Mutating an antibody Fv against a bacterial anti-sigma factor antagonist

Target, a bacterial anti-sigma factor antagonist (residues unprefixed): MQIQDRKVDDILVVQPLEKRIDASVATEFKGKMVDWINTGSTRIVLDLSNVDFIDSSGLGAIVSSLKTIGNNGDLVISGIKETVMSLFRLTRMNRVFQIFSSEQEAIQALSKR

Starting Fv (heavy chain H:, light chain L:, each numbered sequentially): VH: QVQLVQSGAEVRKPGASVTVSCKTSGYTFKDSFIVWVRQAPGQGLEWMGVIFPGEDIEYFAQKFKGRVTLTRDTSTSTVFMELSSLRSDDTAIYYCARIVLEFDSDGYIKIQEFWGQGTLVTVSS VL: DIVMTQSPLSLPVTPGEAASISCRSSQSLSESEEKVDLDWYLQKPGQSPQLLIYLEKNRYTGVPHRFSGSGSGTEFTLKISRVEAEDVGVYYCMQIFGDPTFGQGTKVEIK

Folding the sequences together gives this model.
């Protein structure tokens, strides 16, 4: 699974390069997120702008990452496409996650906290 | 066949708590979402909340925050809804519904939605 | 909360006639016109609710083509092109844009 990551101050920006976050990559994705969180990167922007499709396993990996952060940080989402947003609405995850239209808006929101 | 079986009818006094169970079968418990909806006698439907049992994450309608608790038991594939500080206007049929996402060969999302039979909770003094 | 207002509240129909149920929201149910956060449910007498239409226009599995959803902004319609006896029950719209809320219901019955 190809993922770009970069830091803006103490904020980690994670951008999957895969078009699909599904059962084939969900375990690897969760593992990378857990590793970042456990090594101190607990304020995260997940940029989904390259992602066309997420299945139940992919959604579970994203939700699991939020649970791993707990009260010790923030996980927000940016760049979500309408097909993926439909999944979030149907599962009510659009009410659980804070979602931004752009990576820059998400970074600005976390910077003010 | 997918079935949601709810616990039986309950009678409570004002101020008490009630727990309604919702047992699921036929799908992996971790890959589903359980929604709770109630319906007062002769009234419309009211959405209460949702639980993602695999990660034990929930979201509640504002009206019910502080009074509703959603929990799960993965070993029995059962979700529980507890409503506390009961009032007479909590008298209703309580439904659980399981939302399952399926993906077709082109990767588009299909929804499957399965409802429990309902549980009557009567709150009377 | 977003208030959903249905009309009519009671709709007697003759089998084979068309039926139309309106639902109006207190605010827009979409950020774009491509996806509308509105579902339609049917509750037949003595039964649990069942999903008919999700995200305004998508028929749930097994729902006949005589059911269709339309609308935009704050005004939405469920149409039944030819009502059959099995279509009797109470129809609800539900928005999922905010915390989910239902309309008050439209009772469809054979006259």
């Amino acid at each position: 699974m190809q993922i770009q990551d970069r830091k803006v101050d103490d904020i980690l920006v994670v951008q999957p390069l895969e078009k699909r976050i599904d059962a084939s990559v969900a375990t690897e994705f969760k593992g990378k997120m857990v590793d970042w969180i456990n090594t101190g990167s607990t304020r995260i922007v997940l940029d989904l702008s390259n992602v066309d499709f997420i299945d139940s396993s992919g959604l579970g990996a994203i939700v699991s990452s939020l649970k791993t952060i707990g009260n010790n940080g923030d996980l927000v989402i940016s760049g979500i496409k309408e097909t993926v947003m439909s999944l979030f609405r149907l599962t009510r995850m659009n009410r659980v996650f804070q979602i931004f239209s752009s990576e820059q808006e998400a970074i600005q929101a976390l910077s003010k906290r | 066949q997918v079935q949601l079986v709810q616990s039986g009818a309950e009678v409570r006094k004002p101020g008490a708590s009630v727990t309604v169970s919702c047992k699921t079968s036929g799908y992996t418990f971790k890959d589903s979402f359980i929604v709770w909806v109630r319906q007062a006698p002769g009234q419309g439907l009211e959405w209460m909340g949702v639980i993602f049992p695999g990660e034990d994450i929930e979201y509640f309608a504002q009206k019910f925050k502080g009074r509703v608790t959603l929990t799960r038991d993965t070993s029995t594939s059962t979700v529980f809804m507890e409503l506390s500080s009961l009032r007479s206007d909590d008298t209703a049929i309580y439904y659980c519904a399981r939302i399952v996402l399926e993906f077709d060969s082109d990767g588009y999302i299909k929804i499957q939605e399965f409802w429990g039979q309902g549980t009557l909770v009567t709150v009377s003094s | 909360d977003i208030v959903m207002t249905q009309s009519p509240l009671s709709l007697p129909v003759t089998p084979g006639e068309a039926a139309s149920i309106s639902c109006r929201s207190s605010q827009s149910l979409s950020e774009s016109e491509e996806k509308v956060d509105l579902d339609w449910y049917l509750q037949k007498p003595g039964q649990s609710p069942q999903l008919l239409i999700y995200l305004e226009k998508n028929r749930y599995t097994g729902v006949p083509h005589r059911f269709s959803g339309s609308g935009s902004g704050t005004e939405f319609t469920l149409k039944i092109s030819r009502v059959e006896a099995e279509d009797v029950g109470v129809y609800y719209c539900m928005q999922i844009f905010g915390d989910p809320t239902f309309g008050q219901g439209t009772k469809v019955e054979i006259k």

All structures and outcomes here were computed predictions, not laboratory measurements.

1. What H:E55Q/H:I57Q did, in the prediction, was sharply reduce binding. In the starting design, these CDR-H2 residues both lay against helical Val63, and H:Glu55 also touched Ser64 and made a backbone hydrogen bond to Lys67. The variant could not be placed reliably, so a poor match between glutamine and this nonpolar spot was only a possible cause. The starting design remained the current lead.

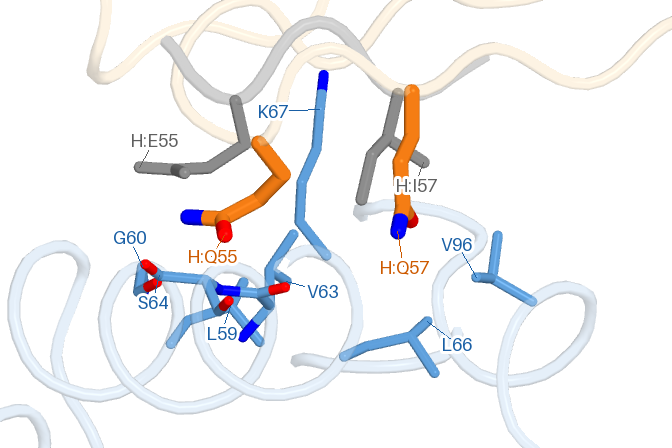
H:E55Q/H:I57Q laid onto the earlier pose near Val63, Ser64 and Lys67, with old side chains gray, new ones orange and target residues blue. The close-ups each come from a single predicted structure, whose polar contacts are dashed; some don't hold up in repeat predictions, and the text doesn't count them.

2. With H:E55T/H:I57Y/H:F103R/L:D99Q, predicted affinity fell below the current lead's. Besides altering the Val63 contacts, this design replaced H:Phe103 of CDR-H3, which had rested on loop residues Phe53, Ile54 and Asp55, and removed the CDR-L3 salt bridge from L:Asp99 to Arg95. Its pose was also uncertain, and no single mutation could be blamed. All four were dropped.

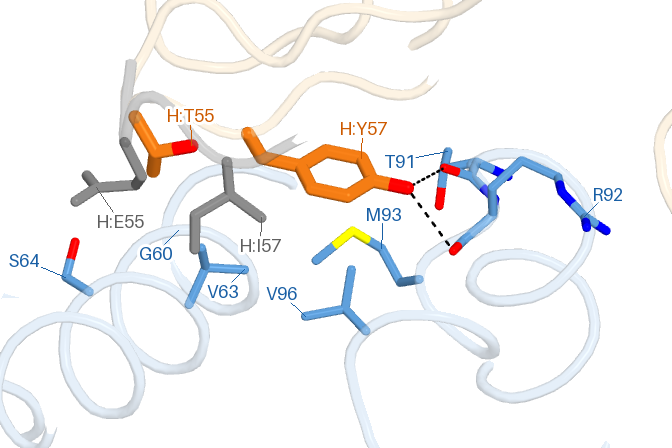
H:I57Y and H:E55T with Val63, Ser64, Met93 and Val96.

3. When the binder took on L:L55N, the result was essentially no change in predicted binding. The CDR-L2 leucine had touched helical Ser86 and Leu90, whereas asparagine found no lasting partner. H:Leu101 moved from Leu87 to Leu90 and L:Lys35 reached Ser86, which may have compensated. The current lead was kept.

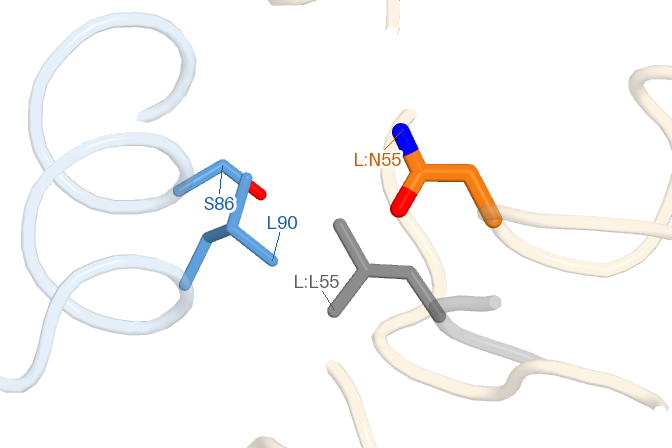
L:L55N beside Ser86 and Leu90.

4. The predicted outcome for L:I96S, compared with the current lead, was a gain. In CDR-L3, isoleucine's packing on Arg89 gave way to a backbone hydrogen bond with loop residue Arg92. The smaller side chain may have let the loops settle together. Elsewhere, H:Glu55 gained a hydrogen bond to Ser64 and H:Ile109 reached Asp55. This design became the current lead.

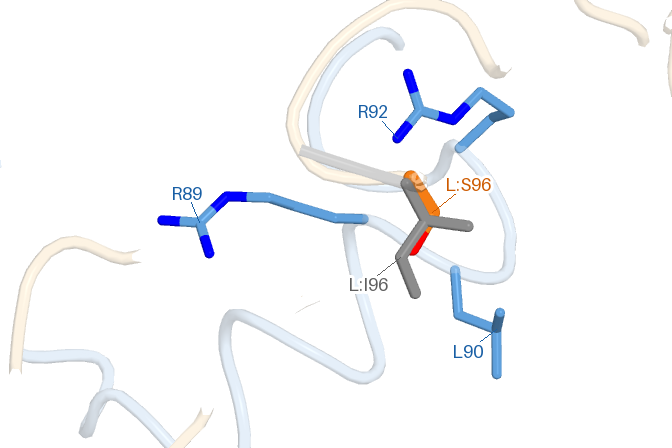
L:I96S near Arg89, Leu90 and Arg92, with the preceding binder laid onto the variant's pose.

5. Once the binder acquired H:I57V/L:E31D/L:D37Y, the modelled complex was more stable. H:Val57 retained Val63 and Val96 but let go of Lys67. In CDR-L1, both mutations gave up salt bridges to Arg89, and L:Asp31 stayed close to the like-charged Glu82. L:Tyr37 lay across Ser86, Arg89 and Leu90, suggesting that a broad ring suited this helix face. The pose also shifted, bringing H:Phe52 onto Thr91 and Met93, so credit could not be divided. All three were carried forward.

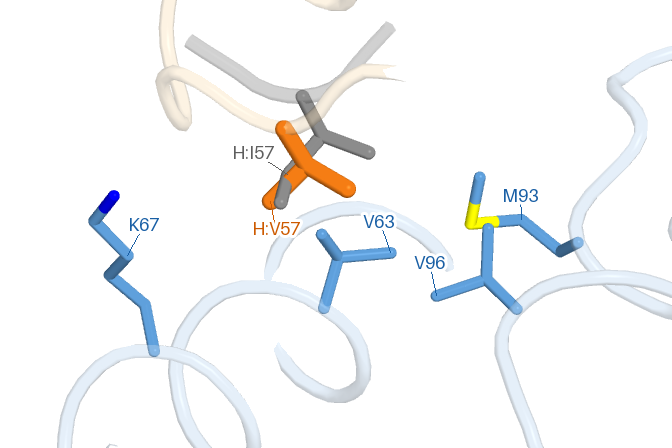
H:I57V among Val63, Lys67, Met93 and Val96.

6. What L:F97W/L:G98D did to predicted binding, relative to the current lead, was improve it. Both CDR-L3 positions kept their backbone hydrogen bonds, to Arg89 and Arg92 respectively, and tryptophan leaned on Arg89 as phenylalanine had. L:Asp98 added a salt bridge to Arg95. An extra acid plausibly suited this arginine cluster, though it was not tested alone. The pair joined the current lead.

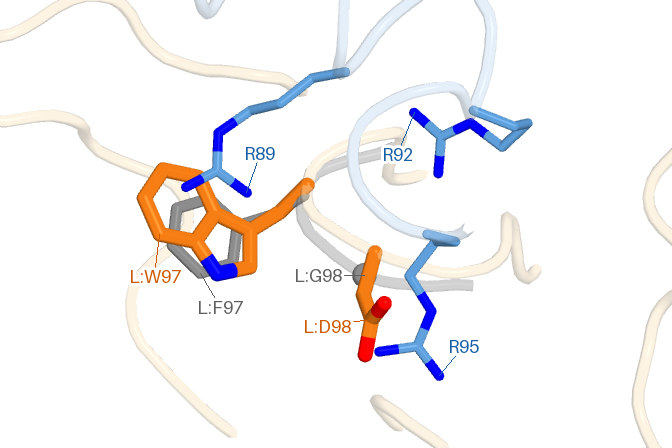
L:F97W/L:G98D with Arg89, Arg92 and Arg95.

7. The computed effect of H:F33L/H:Y59D was to weaken binding. Leucine preserved the CDR-H1 contact with Thr91. In CDR-H2, H:Tyr59 had covered Arg92, Arg95 and Val96 and hydrogen-bonded to Arg95. Aspartate formed a salt bridge with Arg92 but lost Val96 and that hydrogen bond, while L:Ser96 lost its bond to Arg92. Added charge apparently could not make up for the missing aromatic surface, and neither mutation was kept.

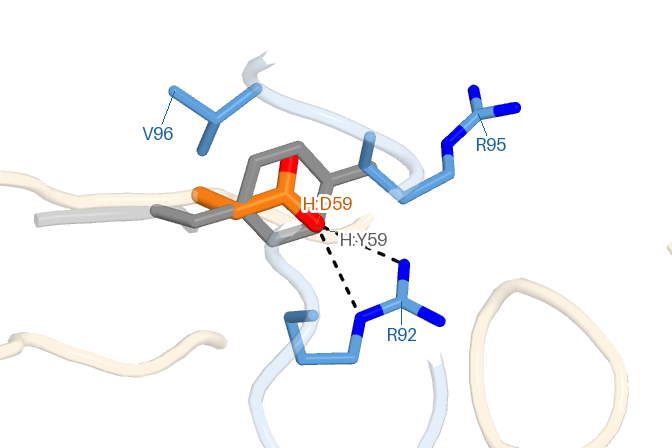
H:Y59D facing Arg92, Arg95 and Val96.

8. For H:V57S/H:I109Y, predicted affinity dropped far below the current lead's. Serine only grazed Val63 and Lys67, where valine had by now been seated. In CDR-H3, H:Ile109 had pressed on Ser86 and Leu90, but tyrosine merely brushed Thr83. L:Tyr37 also lost Leu90, and H:Phe103 lost Leu87. Weaker nonpolar packing at two sites probably explained the drop, and the design was discarded.

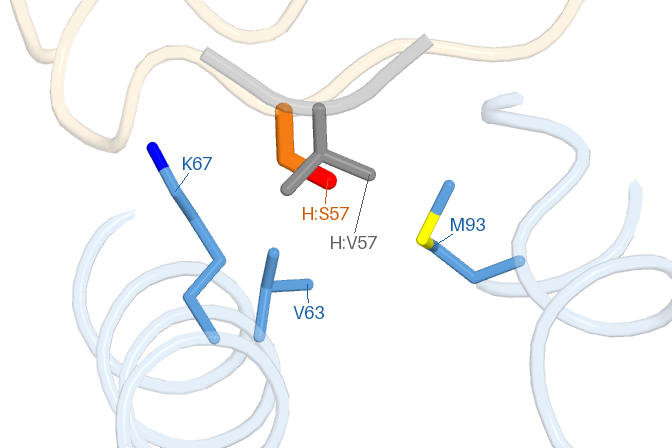
H:V57S near Val63, Lys67 and Met93.

9. Giving the binder L:E33A resulted in about the same predicted binding. The CDR-L1 glutamate had sat against Glu82, which alanine scarcely reached, and L:Ser32 lost a backbone hydrogen bond to that residue. Relief of charge repulsion may have balanced the lost contacts. The current lead retained its glutamate.

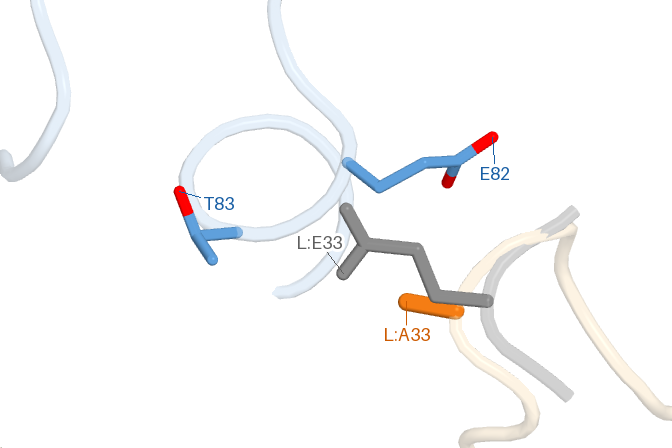
L:E33A next to Glu82 and Thr83.

10. For H:F52M/H:G107D, the computed outcome against the current lead was a gain in binding. In CDR-H2, flexible methionine kept Leu59 and Met93 and exchanged Thr91 for Val63. In CDR-H3, glycine had hardly met Phe53, whereas aspartate rested on it and formed a salt bridge with loop residue Arg20. That new charge pair was a plausible contributor, although it was not isolated. Both mutations entered the current lead.

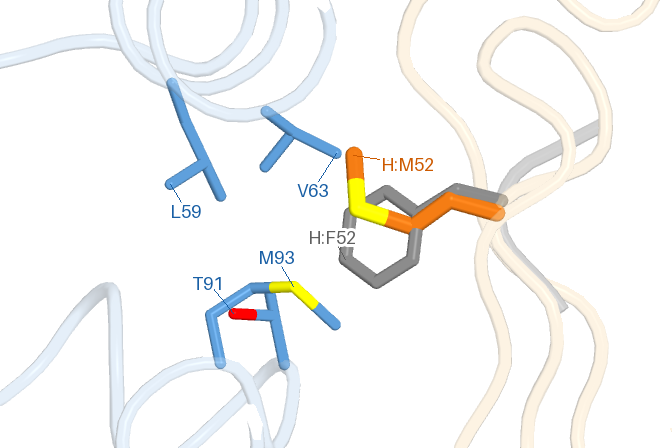
H:F52M among Leu59, Val63, Thr91 and Met93.

11. With L:L55N introduced into this later lead, the predicted complex was less stable. Leucine had made only a glancing contact with Leu90, and asparagine again had no consistent partner, so local contacts explained little. Farther away, H:Met52 and H:Glu55 lost Val63, and H:Phe103 lost Asp55, although H:Tyr108 gained Phe53 and Ile54. A mutation that was neutral in design 3 thus proved costly in another background, and leucine stayed.

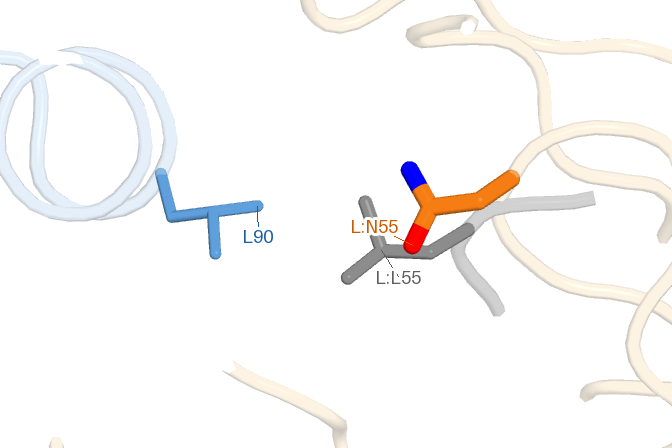
L:L55N near Leu90.

12. What H:E55D/H:L101N did to modelled binding, relative to the current lead, was greatly reduce it. H:Asp55 still touched Val63, with Ser64 replacing Gly60. In CDR-H3, H:Leu101 had loosely bordered Ser56, Leu87, Leu90 and Thr91, while asparagine skimmed only the two leucines. A polar amide there may have unsettled the loop, since H:Asp107 lost Arg20 and Phe53, and H:Phe103 lost Asp55. The pair was dropped.

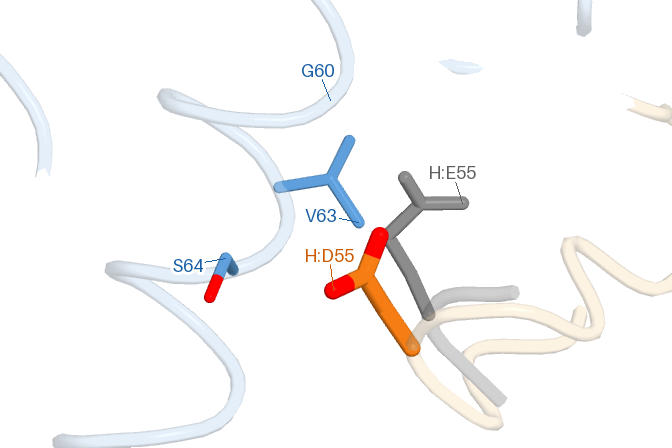
H:E55D beside Gly60, Val63 and Ser64.

13. The predicted effect of H:V57Y/H:L101T/L:P100W was to reduce binding. H:Tyr57 kept Val63, Met93 and Val96 and added a hydrogen bond to the Thr91 backbone, but H:Met52 and H:Glu55 came off Val63, perhaps crowded by the ring. H:Thr101 made only faint contact with Leu87 and Leu90. In CDR-L3, tryptophan lost proline's hold on Arg92, and framework-adjacent H:Val50 lost that arginine too. One residue's extra contacts did not rescue the design, and the current lead stood.

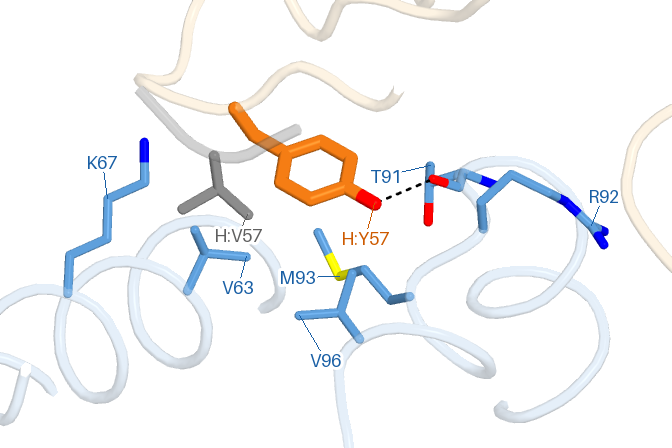
H:V57Y with Val63, Thr91, Met93 and Val96.

14. With H:E55V/H:E58S/H:I99L/H:L101I, predicted affinity rose above the current lead's. H:Val55 packed against Val63 and Ser64, where glutamate had touched Gly60 and Val63. H:Ser58, like its predecessor, only grazed Val96, and H:Leu99 just reached Leu90, where isoleucine had lacked a steady partner. H:Ile101 turned loose contacts into packing on Leu87 and Leu90 and made a backbone hydrogen bond to Ser56. Branched nonpolar side chains at H:55 and H:101 seemed to suit these surfaces, though the four mutations were only tested together. All were kept.

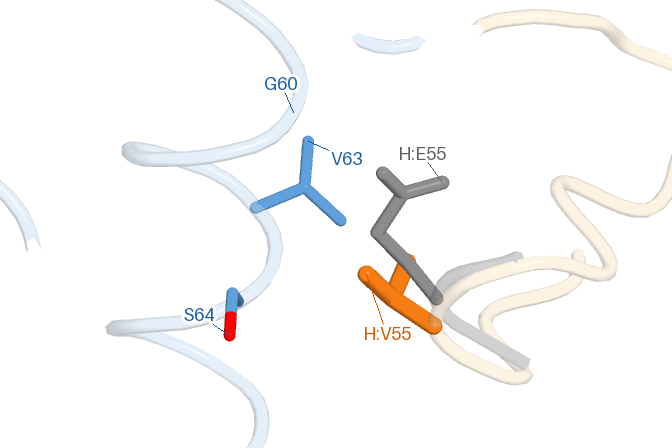
H:E55V against Gly60, Val63 and Ser64.

Design 14 was the best overall, with a confidently modelled interface and far stronger predicted binding than the start. It combined the mutations of designs 4, 5, 6, 10 and 14.

Final sequence: VH: QVQLVQSGAEVRKPGASVTVSCKTSGYTFKDSFIVWVRQAPGQGLEWMGVIMPGVDVSYFAQKFKGRVTLTRDTSTSTVFMELSSLRSDDTAIYYCARLVIEFDSDDYIKIQEFWGQGTLVTVSS VL: DIVMTQSPLSLPVTPGEAASISCRSSQSLSDSEEKVYLDWYLQKPGQSPQLLIYLEKNRYTGVPHRFSGSGSGTEFTLKISRVEAEDVGVYYCMQSWDDPTFGQGTKVEIK

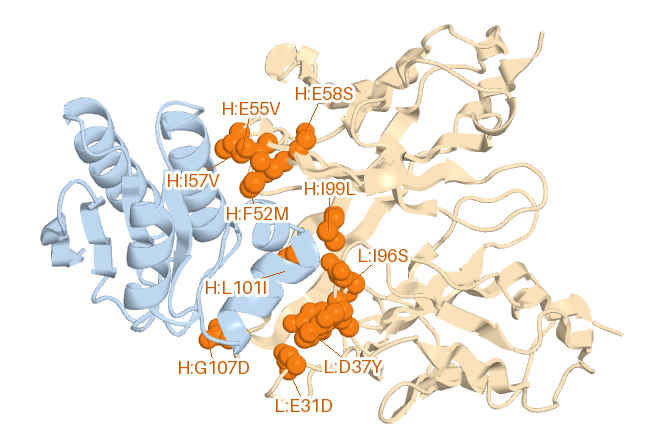
The final complex, with the target pale blue, the binder pale orange and side chains differing from the start shown as orange spheres.

Against this target, the predictions favored nonpolar cover on two helical patches. Around Leu59, Val63, Met93 and Val96, that meant H:Phe33, H:Met52 and compact valines at H:55 and H:57. Along Ser86, Leu87 and Leu90, it meant isoleucines at H:101 and H:109 and tyrosine at L:37. Arg89, Arg92 and Arg95 were best met by a mixture of rings at H:59, L:97 and L:100, a small serine at L:96, backbone hydrogen bonds from CDR-L3, and aspartates at L:98 and L:99. The Phe53 loop and Arg20 paired with an aromatic at H:103 and an acid at H:107.

The predictions disfavored designs with polar replacements at H:55, H:57 or H:101, bulky rings at H:57, H:109 or L:100, aspartate in place of H:Tyr59, or, in the later background, asparagine at L:55. Most of these preferences came from combined mutations, so they applied more firmly to the combinations than to any one residue.